Client: The target is a DUF6745 domain-containing protein from Cyanophyceae.

Target sequence: MVRYCGWIFEYQNICLISNRPTSLFFDEENNLHADEKPAIEYADGFKVYSYHGVWIPEKYGSIPSSEWRSHWLLSEQNAELRRVLIQAIGYDKICRELGAIELDSWNEYTLLEIENYTEINPEHPQNYSESMHLLKMTCLSTGFIHFLRVPPDINSAREAITWINWGIDPEEFAVQT

Starting minibinder: MEEQLKKLLDKYGRTYQMRSRNLIVYDKDGEPDIIVMVRGNKGAVRQNLKIIIEKIDEVLRAQ

In silico complex, binder last:
């Protein structure tokens, strides 16, 4: 029996794997993709998870996307992975699970507040209610939704847009990647 | 840079499929052989093609 276990190169955001995999899965757009299972598997048991072309960690990819938890969004620091979570879970479910309250809306922009965001300190657990403000934007041409964090002292959608325009990397205004 | 990728793969008789965040290089039988995944914005593979080409070349030379 011939094993197809090859070279693995991992450099920051690049993963290159050689030799023939034992299985591959794709979405309808021909991007590497599988749900609850590896998108790529090799004979030696090496597995790679991918969601519509985005390389994702096993902690997400091994769970059905229908069971992905909205609170992961609050702790995920990688912007691309946050967008994957938003895309897979969906706006309505995120709002219900996080208890999001609409503070203001203007055109395609909606300012949201999440009151029960809590950080746990292992040495001194905290039950403080922390608020987090998110600006939701719907792309008018595609209908995709993305969220941008804004300071919690911002209380209108127009104020949030102004703050983002004056201090934010333009890529954070981009529609879903 | 994509022309450089084409020249490299032609040298080794290989074809490929490129997407925004994925690149698949096929072997001479048309089966997937090298798989590259890149995190980043749209076009992440193209933005990193220089290092990707260097690593593909390294892998193909070692075969």
């Amino acid at each position: 029996m011939v094993r197809y276990c090859g070279w693995i190169f991992e450099y920051q955001n690049i993963c290159l794997i050689s030799n023939r995999p034992t299985s591959l899965f794709f979405d309808e757009e021909n991007n590497l993709h599988a749900d609850e299972k590896p998108a790529i598997e090799y004979a030696d048991g090496f597995k790679v998870y991918s969601y519509h072309g985005v390389w994702i960690p096993e902690k997400y990819g091994s769970i059905p996307s229908s069971e992905w938890r909205s609170h992961w969004l609050l702790s995920e620091q990688n912007a691309e992975l946050r967008r994957v979570l938003i895309q897979a879970i969906g706006y309505d479910k995120i709002c219900r699970e996080l208890g999001a309250i609409e503070l203001d809306s203007w055109n395609e922009y909606t300012l949201l507040e999440i009151e029960n965001y809590t950080e746990i300190n292992p040495e001194h657990p905290q039950n403080y209610s922390e608020s987090m403000h998110l600006l939701k934007m719907t792309c008018l041409s595609t209908g995709f939704i993305h969220f941008l964090r804004v300071p919690p002292d911002i209380n209108s959608a127009r104020e949030a847009i102004t703050w983002i325009n004056w201090g934010i990397d333009p890529e954070e205004f981009a529609v879903q990647t | 840079m994509e022309e450089q990728l084409k020249k490299l793969l032609d040298k080794y008789g290989r074809t490929y499929q490129m997407r925004s965040r994925n690149l698949i290089v096929y072997d001479k039988d048309g089966e997937p052989d090298i798989i590259v995944m890149v995190r980043g914005n749209k076009g992440a593979v193209r933005q990193n093609l220089k290092i990707i080409i260097e690593k593909i070349d390294e892998v193909l030379r070692a075969q």

Consultant: All the structures and binding effects here come from computation rather than measurement.

Client: What does Ile51Lys do in the binder's second helix?

Consultant: Predicted binding is about the same. Ile51 rests against the target's Tyr11, while lysine only grazes Tyr11 and Ile14. That hydrophobic contact seems to contribute little, so the starting design stays as the reference.

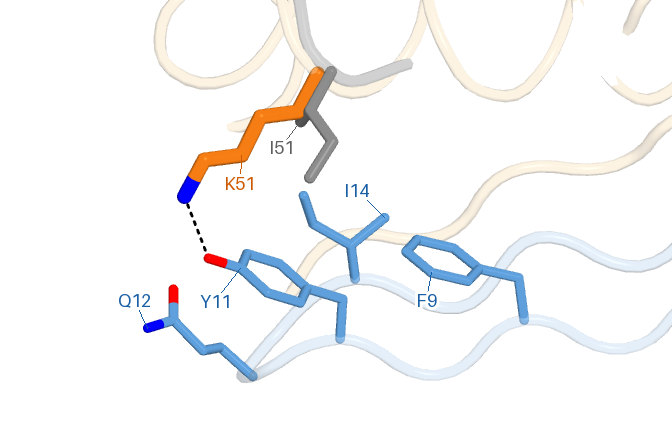
Ile51Lys near target Tyr11 and Ile14, with the old side chain gray, the new one orange and target residues blue. In every panel, a dashed line is a polar contact in that particular model; only those that persist from model to model count as bonds in the text.

Client: And Arg21Gln, in a binder loop?

Consultant: The variant ranks about level with the reference. Arginine lies against target Gly53 and Val54 and forms a salt bridge with Glu80. Glutamine hydrogen-bonds to Glu80 instead, and binder Arg19 gains a hydrogen bond to the target's Glu29 backbone. Together these may compensate.

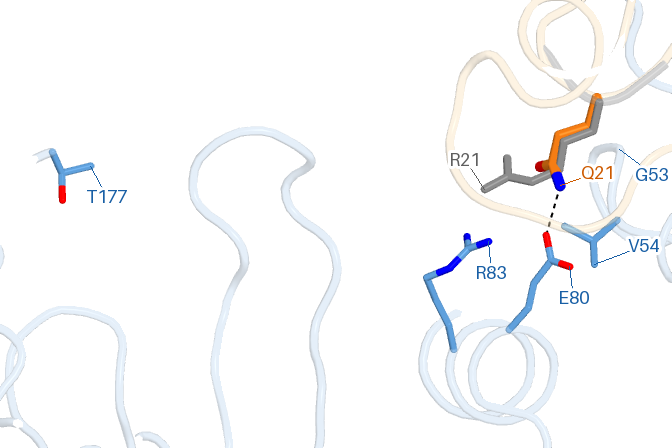
Arg21Gln with target Gly53, Val54 and Glu80.

Client: What about Ile34Trp/Arg39Ile?

Consultant: Predicted binding is weaker, and the binder cannot be placed reliably. In the reference, Ile34 on the binder's third strand contacts target Leu16 and Ser18, while Arg39 just beyond it hydrogen-bonds to the backbones of target Asn13 and Trp55. Tryptophan may crowd the strand, or isoleucine may lack arginine's reach.

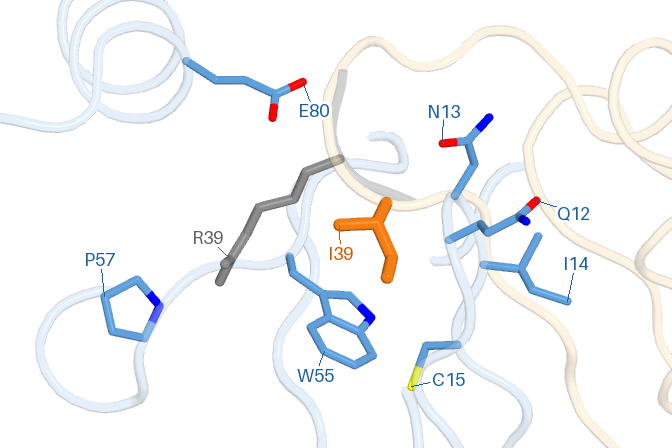
Arg39Ile with target Asn13, Trp55 and Glu80.

Client: How does Arg21Ala/Ile24Asn compare?

Consultant: It ranks worse, with no trustworthy pose. Alanine cannot form a salt bridge or side-chain hydrogen bond with target Glu80, and asparagine puts a polar group where Ile24, on the binder's second strand, meets target Phe26. Either could be responsible.

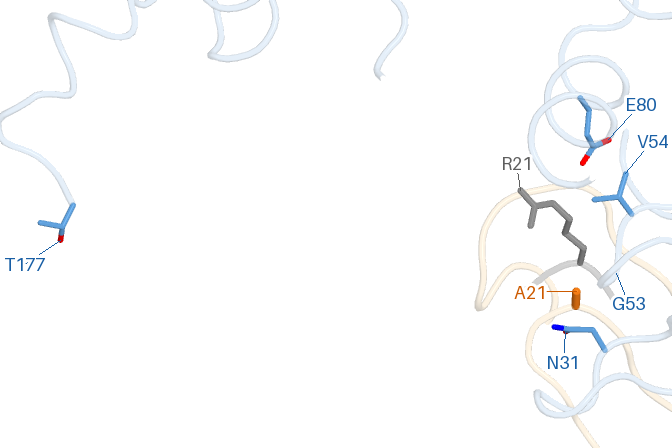
Arg21Ala with target Gly53, Val54 and Glu80.

Client: What happens with Gln17His/Asn22Gln?

Consultant: Computed binding hardly moves. Gln17, on the binder's first strand, only brushes target Asn30, and histidine finds no lasting partner. Asn22 hydrogen-bonds to the backbone of target Leu32 and Gly53; glutamine reaches Asn30 and Leu32 instead. Either amide appears able to serve this stretch of exposed backbone.

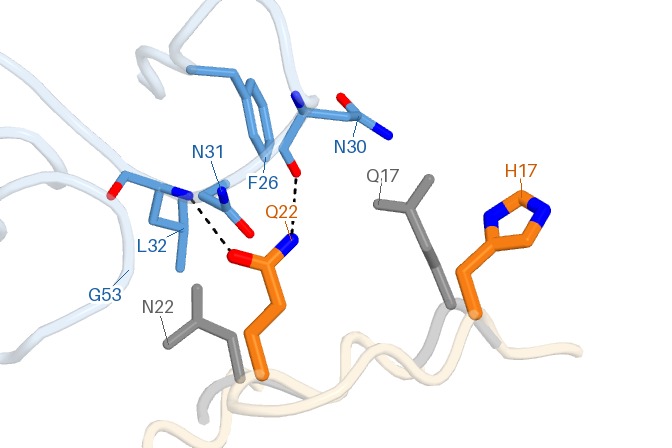
Asn22Gln and Gln17His with target Phe26, Asn30, Leu32 and Gly53.

Client: And Met37Ile/Asn41Gly?

Consultant: The modelled interaction gets stronger, and this becomes the reference. Binder residue 37 keeps its backbone pairing with target Cys15 and its packing with Val48 and Trp55, but trades Leu32 for Ile40. Branched isoleucine suits a strand and may fit this hydrophobic patch better. Binder residue 41 makes little contact either way, though glycine could ease its loop. The credit cannot be divided, and the gain comes despite lost hydrogen bonds at binder Asn22, Arg39 and Gly40.

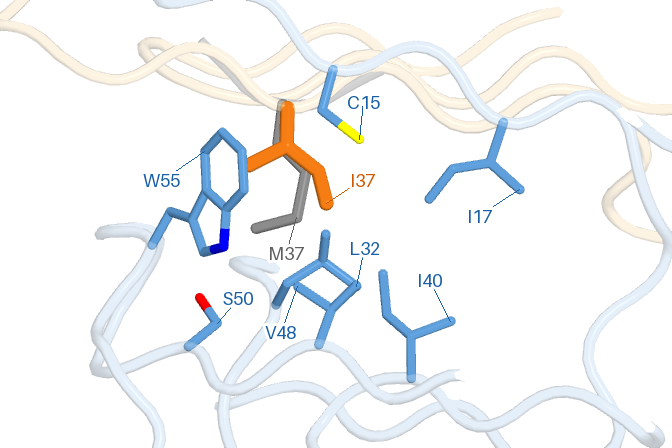
Met37Ile with target Leu32, Ile40, Val48 and Trp55.

Client: What does Ile35Thr/Arg39Glu do?

Consultant: Predicted binding is much weaker, and no dependable pose emerges. Binder Ile35 pairs with the backbone of target Ile17 and sits against Pro21, Leu24 and Ile40, a nonpolar setting that probably suits threonine poorly. Glutamate also reverses the charge beside target Asn13 and Trp55, not far from acidic Glu80.

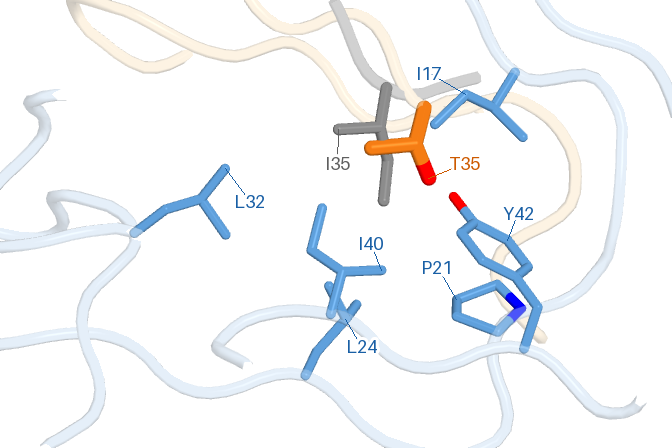
Ile35Thr with target Ile17, Pro21, Leu24 and Ile40.

Client: What about Ile24Glu/Ile34Leu?

Consultant: The calculation strongly disfavors it and leaves the pose uncertain. Glutamate brings a charge to where Ile24 meets target Phe26, and leucine changes the branching of the strand residue facing target Leu16. Burying a charge could be costly, but neither substitution is isolated.

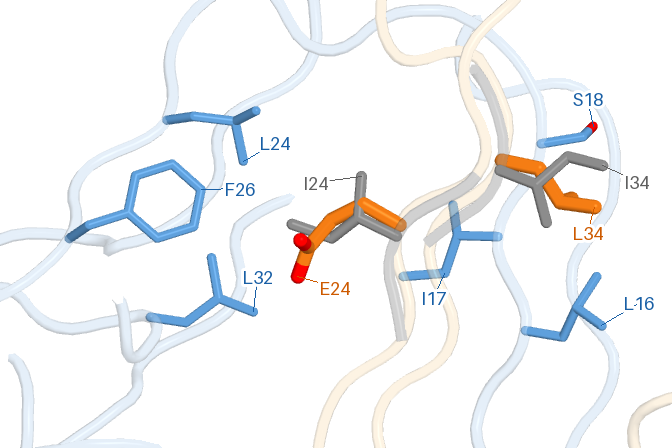
Ile34Leu and Ile24Glu with target Leu16, Ser18 and Phe26.

Client: And Ile37Met/Gly43Asp?

Consultant: Computed binding goes down. Methionine keeps isoleucine's partners and adds target Leu32, while binder residue 43 has no steady contact in either form. Elsewhere, some polar contacts appear and some packing is lost. The result fits a preference for isoleucine at 37, although aspartate might instead be straining the binder's loop.

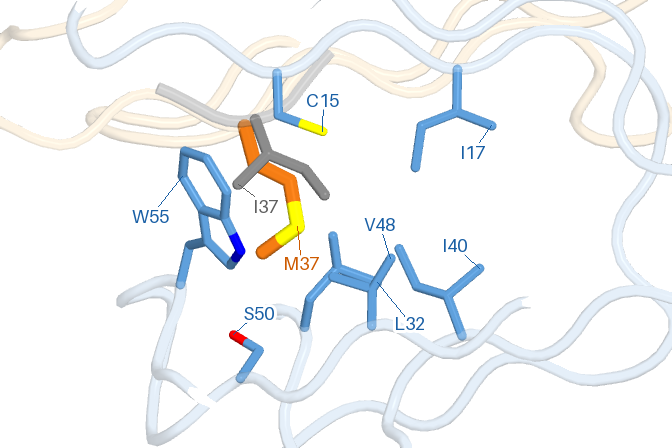
Ile37Met with target Leu32, Ile40, Val48 and Trp55.

Client: How does Ile37Val fare?

Consultant: It ranks much like the reference. Valine keeps the backbone pairing and the contacts with target Val48 and Trp55, and packs against Cys15 in place of Ile40. A smaller branched side chain seems sufficient.

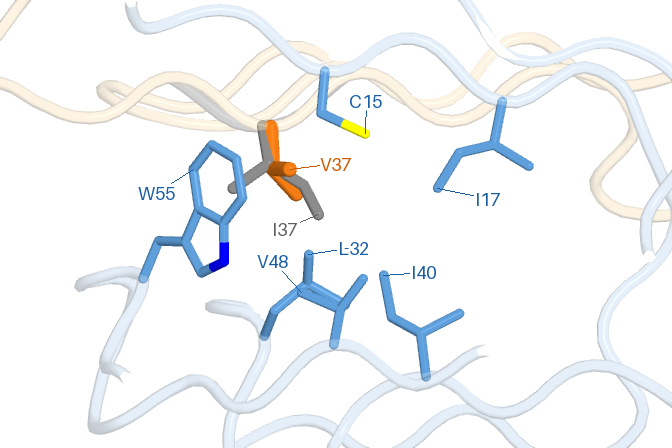
Ile37Val with target Cys15, Ile40, Val48 and Trp55.

Client: What about Asp33Gly, at the start of the binder's third strand?

Consultant: Predicted binding is stronger, making this the reference. Both residues pair with target Asn19 through the backbone, and binder Asp29 gains a salt bridge with target Arg20. Glycine's flexibility may let the preceding loop settle against that arginine.

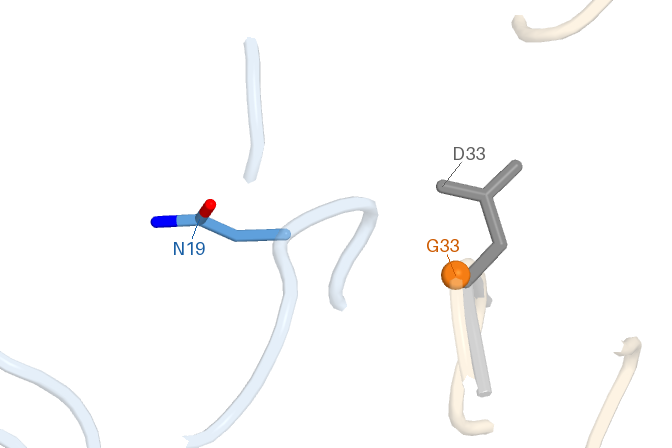
Asp33Gly beside target Asn19.

Client: And Ile24Ala/Lys55Met?

Consultant: The modelled interaction is essentially unchanged. Lys55, on the binder's second helix, packs only against target Phe9, whereas methionine also reaches Tyr11, Ile14 and Leu16. Alanine, however, gives up the contact with target Phe26. A gain and a loss may be cancelling.

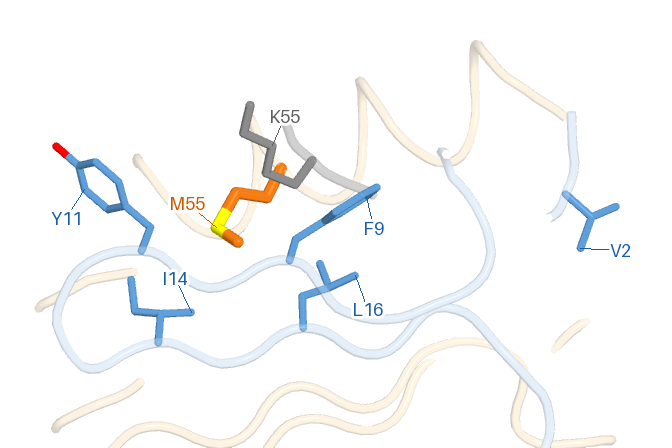
Lys55Met with target Phe9, Tyr11, Ile14 and Leu16.

Client: What comes of Gln17Asn/Gly40Ile?

Consultant: Computed binding stays roughly level. Asparagine, like glutamine, scarcely reaches the target. Isoleucine in the binder's loop packs against target Glu80 and Leu81, where glycine made little contact, and binder Arg39 gains a salt bridge with target Glu10. Lost packing at binder Arg21 and Val38 may offset this.

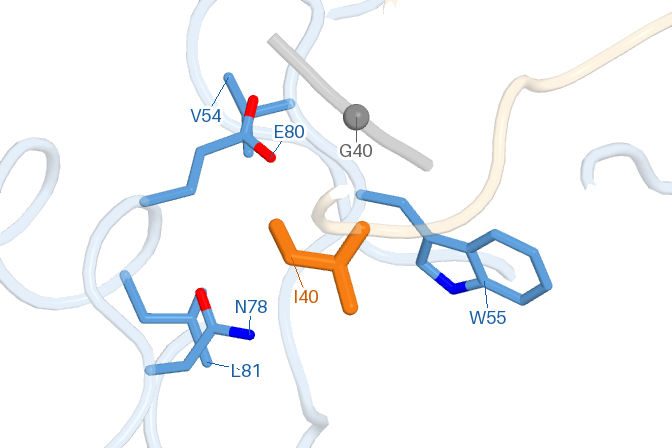
Gly40Ile near target Glu80 and Leu81, with the old binder laid onto the new pose.

Client: And Gln17Met/Lys55Met?

Consultant: This variant is favored by the calculation and becomes the reference. Met17 packs against target Phe26 and Asn30, which glutamine only skimmed. Met55 extends from target Phe9 to Met1, Tyr11, Ile14 and Leu16, and binder Asn22 regains hydrogen bonds to the target backbone. Flexible, nonpolar methionine plausibly suits both surfaces, though neither substitution is tested alone.

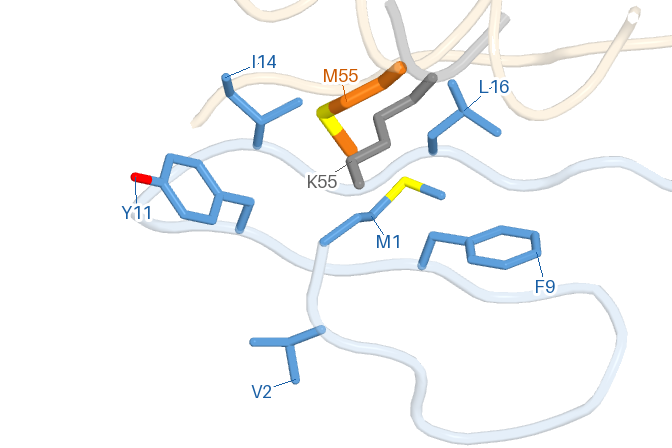
Lys55Met with target Met1, Phe9, Tyr11, Ile14 and Leu16.

Client: What does Asn22Ile/Ile51Lys do?

Consultant: Computed binding drops sharply, with no reliable placement of the binder. Isoleucine's side chain cannot make Asn22's hydrogen bonds to target Leu32 and Gly53. Since Ile51Lys alone was neutral, position 22 is the likelier cause, although Ile51 now contacts target Ile14 as well as Tyr11 and may matter more.

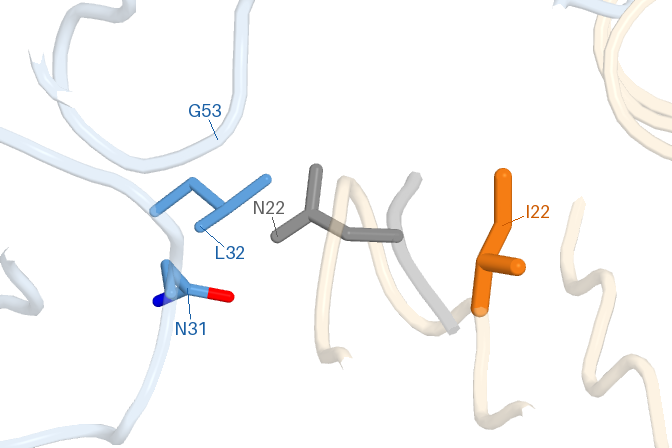
Asn22Ile near target Leu32 and Gly53, with the variant laid onto the earlier design's pose.

Client: How about Ser20Pro/Arg39Lys?

Consultant: It ranks worse. Lysine preserves arginine's backbone pairing with target Asn13 and its contact with Trp55. Proline grazes target Asn31, where serine had no steady partner. Nearby, binder Asn22 loses its hydrogen bond to target Gly53, so proline may distort that loop, though lysine could also contribute.

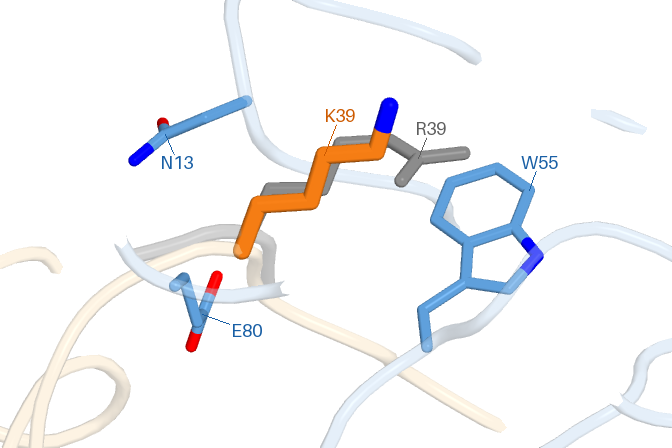
Arg39Lys with target Asn13, Trp55 and Glu80.

Client: And Asp27Glu/Glu58Met?

Consultant: The modelled interaction gets far weaker, and the pose is doubtful. In the reference, Asp27 in a binder loop forms a salt bridge with target Arg20, and Glu58 on the second helix touches target Met1. Glutamate keeps the charge and methionine could still pack, so these contacts do not readily explain the fall.

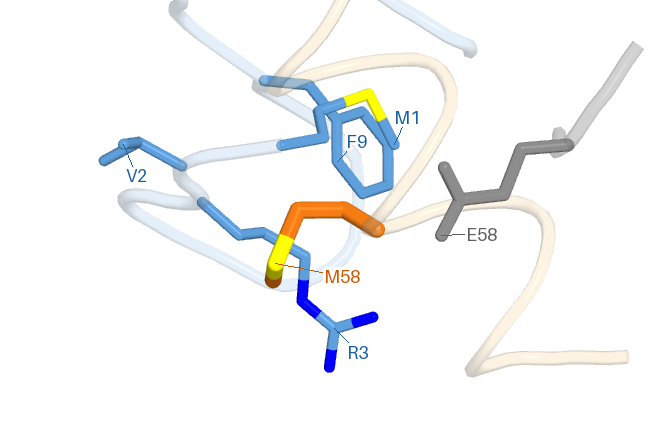
Glu58Met near target Met1, Arg3 and Phe9, with the variant laid onto the earlier design's pose.

Client: What happens with Ile52Tyr?

Consultant: Predicted binding is far weaker. Tyrosine still contacts target Ile14, as isoleucine did, but binder Asn22 loses its hydrogen bonds to the target backbone and binder Asp27 no longer packs against target Arg20. The bulky ring may push the helix outward and shift the whole binder.

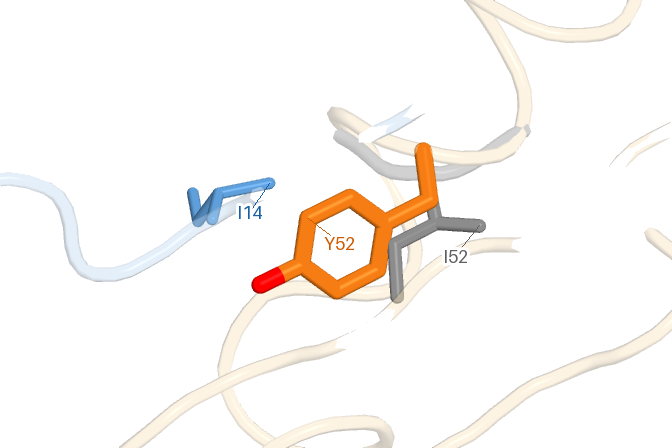
Ile52Tyr beside target Ile14.

Client: And Arg21Asn/Gly33Asp?

Consultant: The calculation disfavors it. Asparagine touches target Gly53 but loses Val54 and the Glu80 salt bridge, perhaps being too short. Aspartate keeps the backbone pairing with target Asn19 but undoes a substitution that helped on its own. Binder Asn22 also loses its hydrogen bonds to the target. Both changes may contribute.

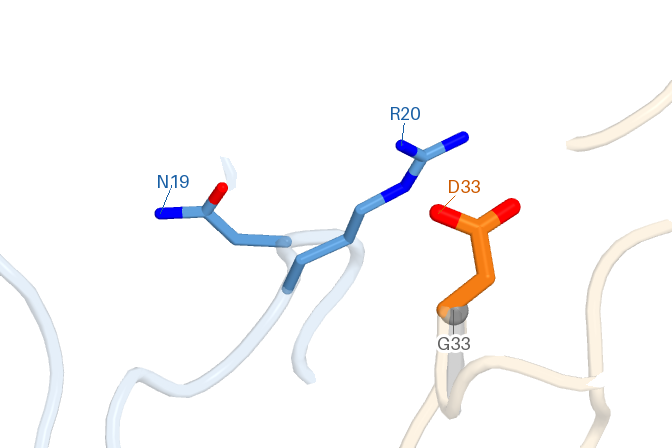
Gly33Asp with target Asn19 and Arg20.

Client: Which design is best overall?

Consultant: The one carrying Gln17Met/Asp33Gly/Met37Ile/Asn41Gly/Lys55Met. Its predicted binding is much stronger than the starting design's, and its interface is modelled with confidence.

Its sequence is: MEEQLKKLLDKYGRTYMMRSRNLIVYDKDGEPGIIVIVRGGKGAVRQNLKIIIEMIDEVLRAQ

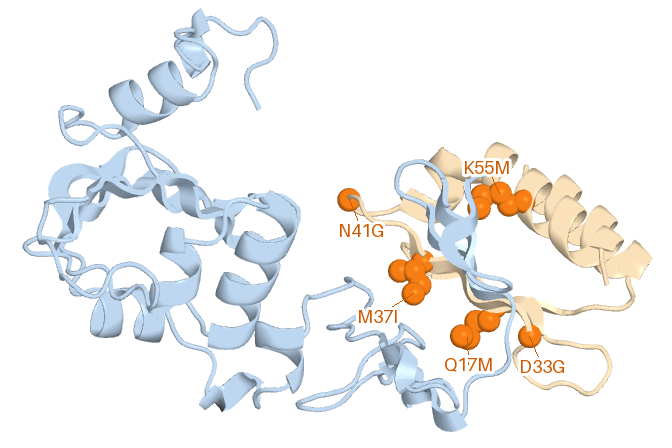
The whole final complex, with the target pale blue, the binder pale orange and side chains that differ from the start as orange spheres.

Client: What does this target want from a binder?

Consultant: The predictions favor a strand, binder residues 33 to 39, that pairs with the target backbone from Asn19 to Asn13. Glycine suits position 33, and branched hydrophobic residues suit 34, 35 and 37, with isoleucine or valine at 37 facing target Val48 and Trp55. On the helix, the best design has Met55 and Ile52 covering the hydrophobic surface around target Ile14, while Met17 and Ile24 cover target Phe26.

Around these patches, the predictions favor an amide at binder position 22, arginine or glutamine at 21 to reach target Glu80, and keeping Arg39 and the acidic loop beside target Arg20. The clearest thing to avoid is tyrosine at binder position 52. Polar residues at 24 or 35 and isoleucine at 22 also look unfavorable, though that evidence comes only from paired substitutions.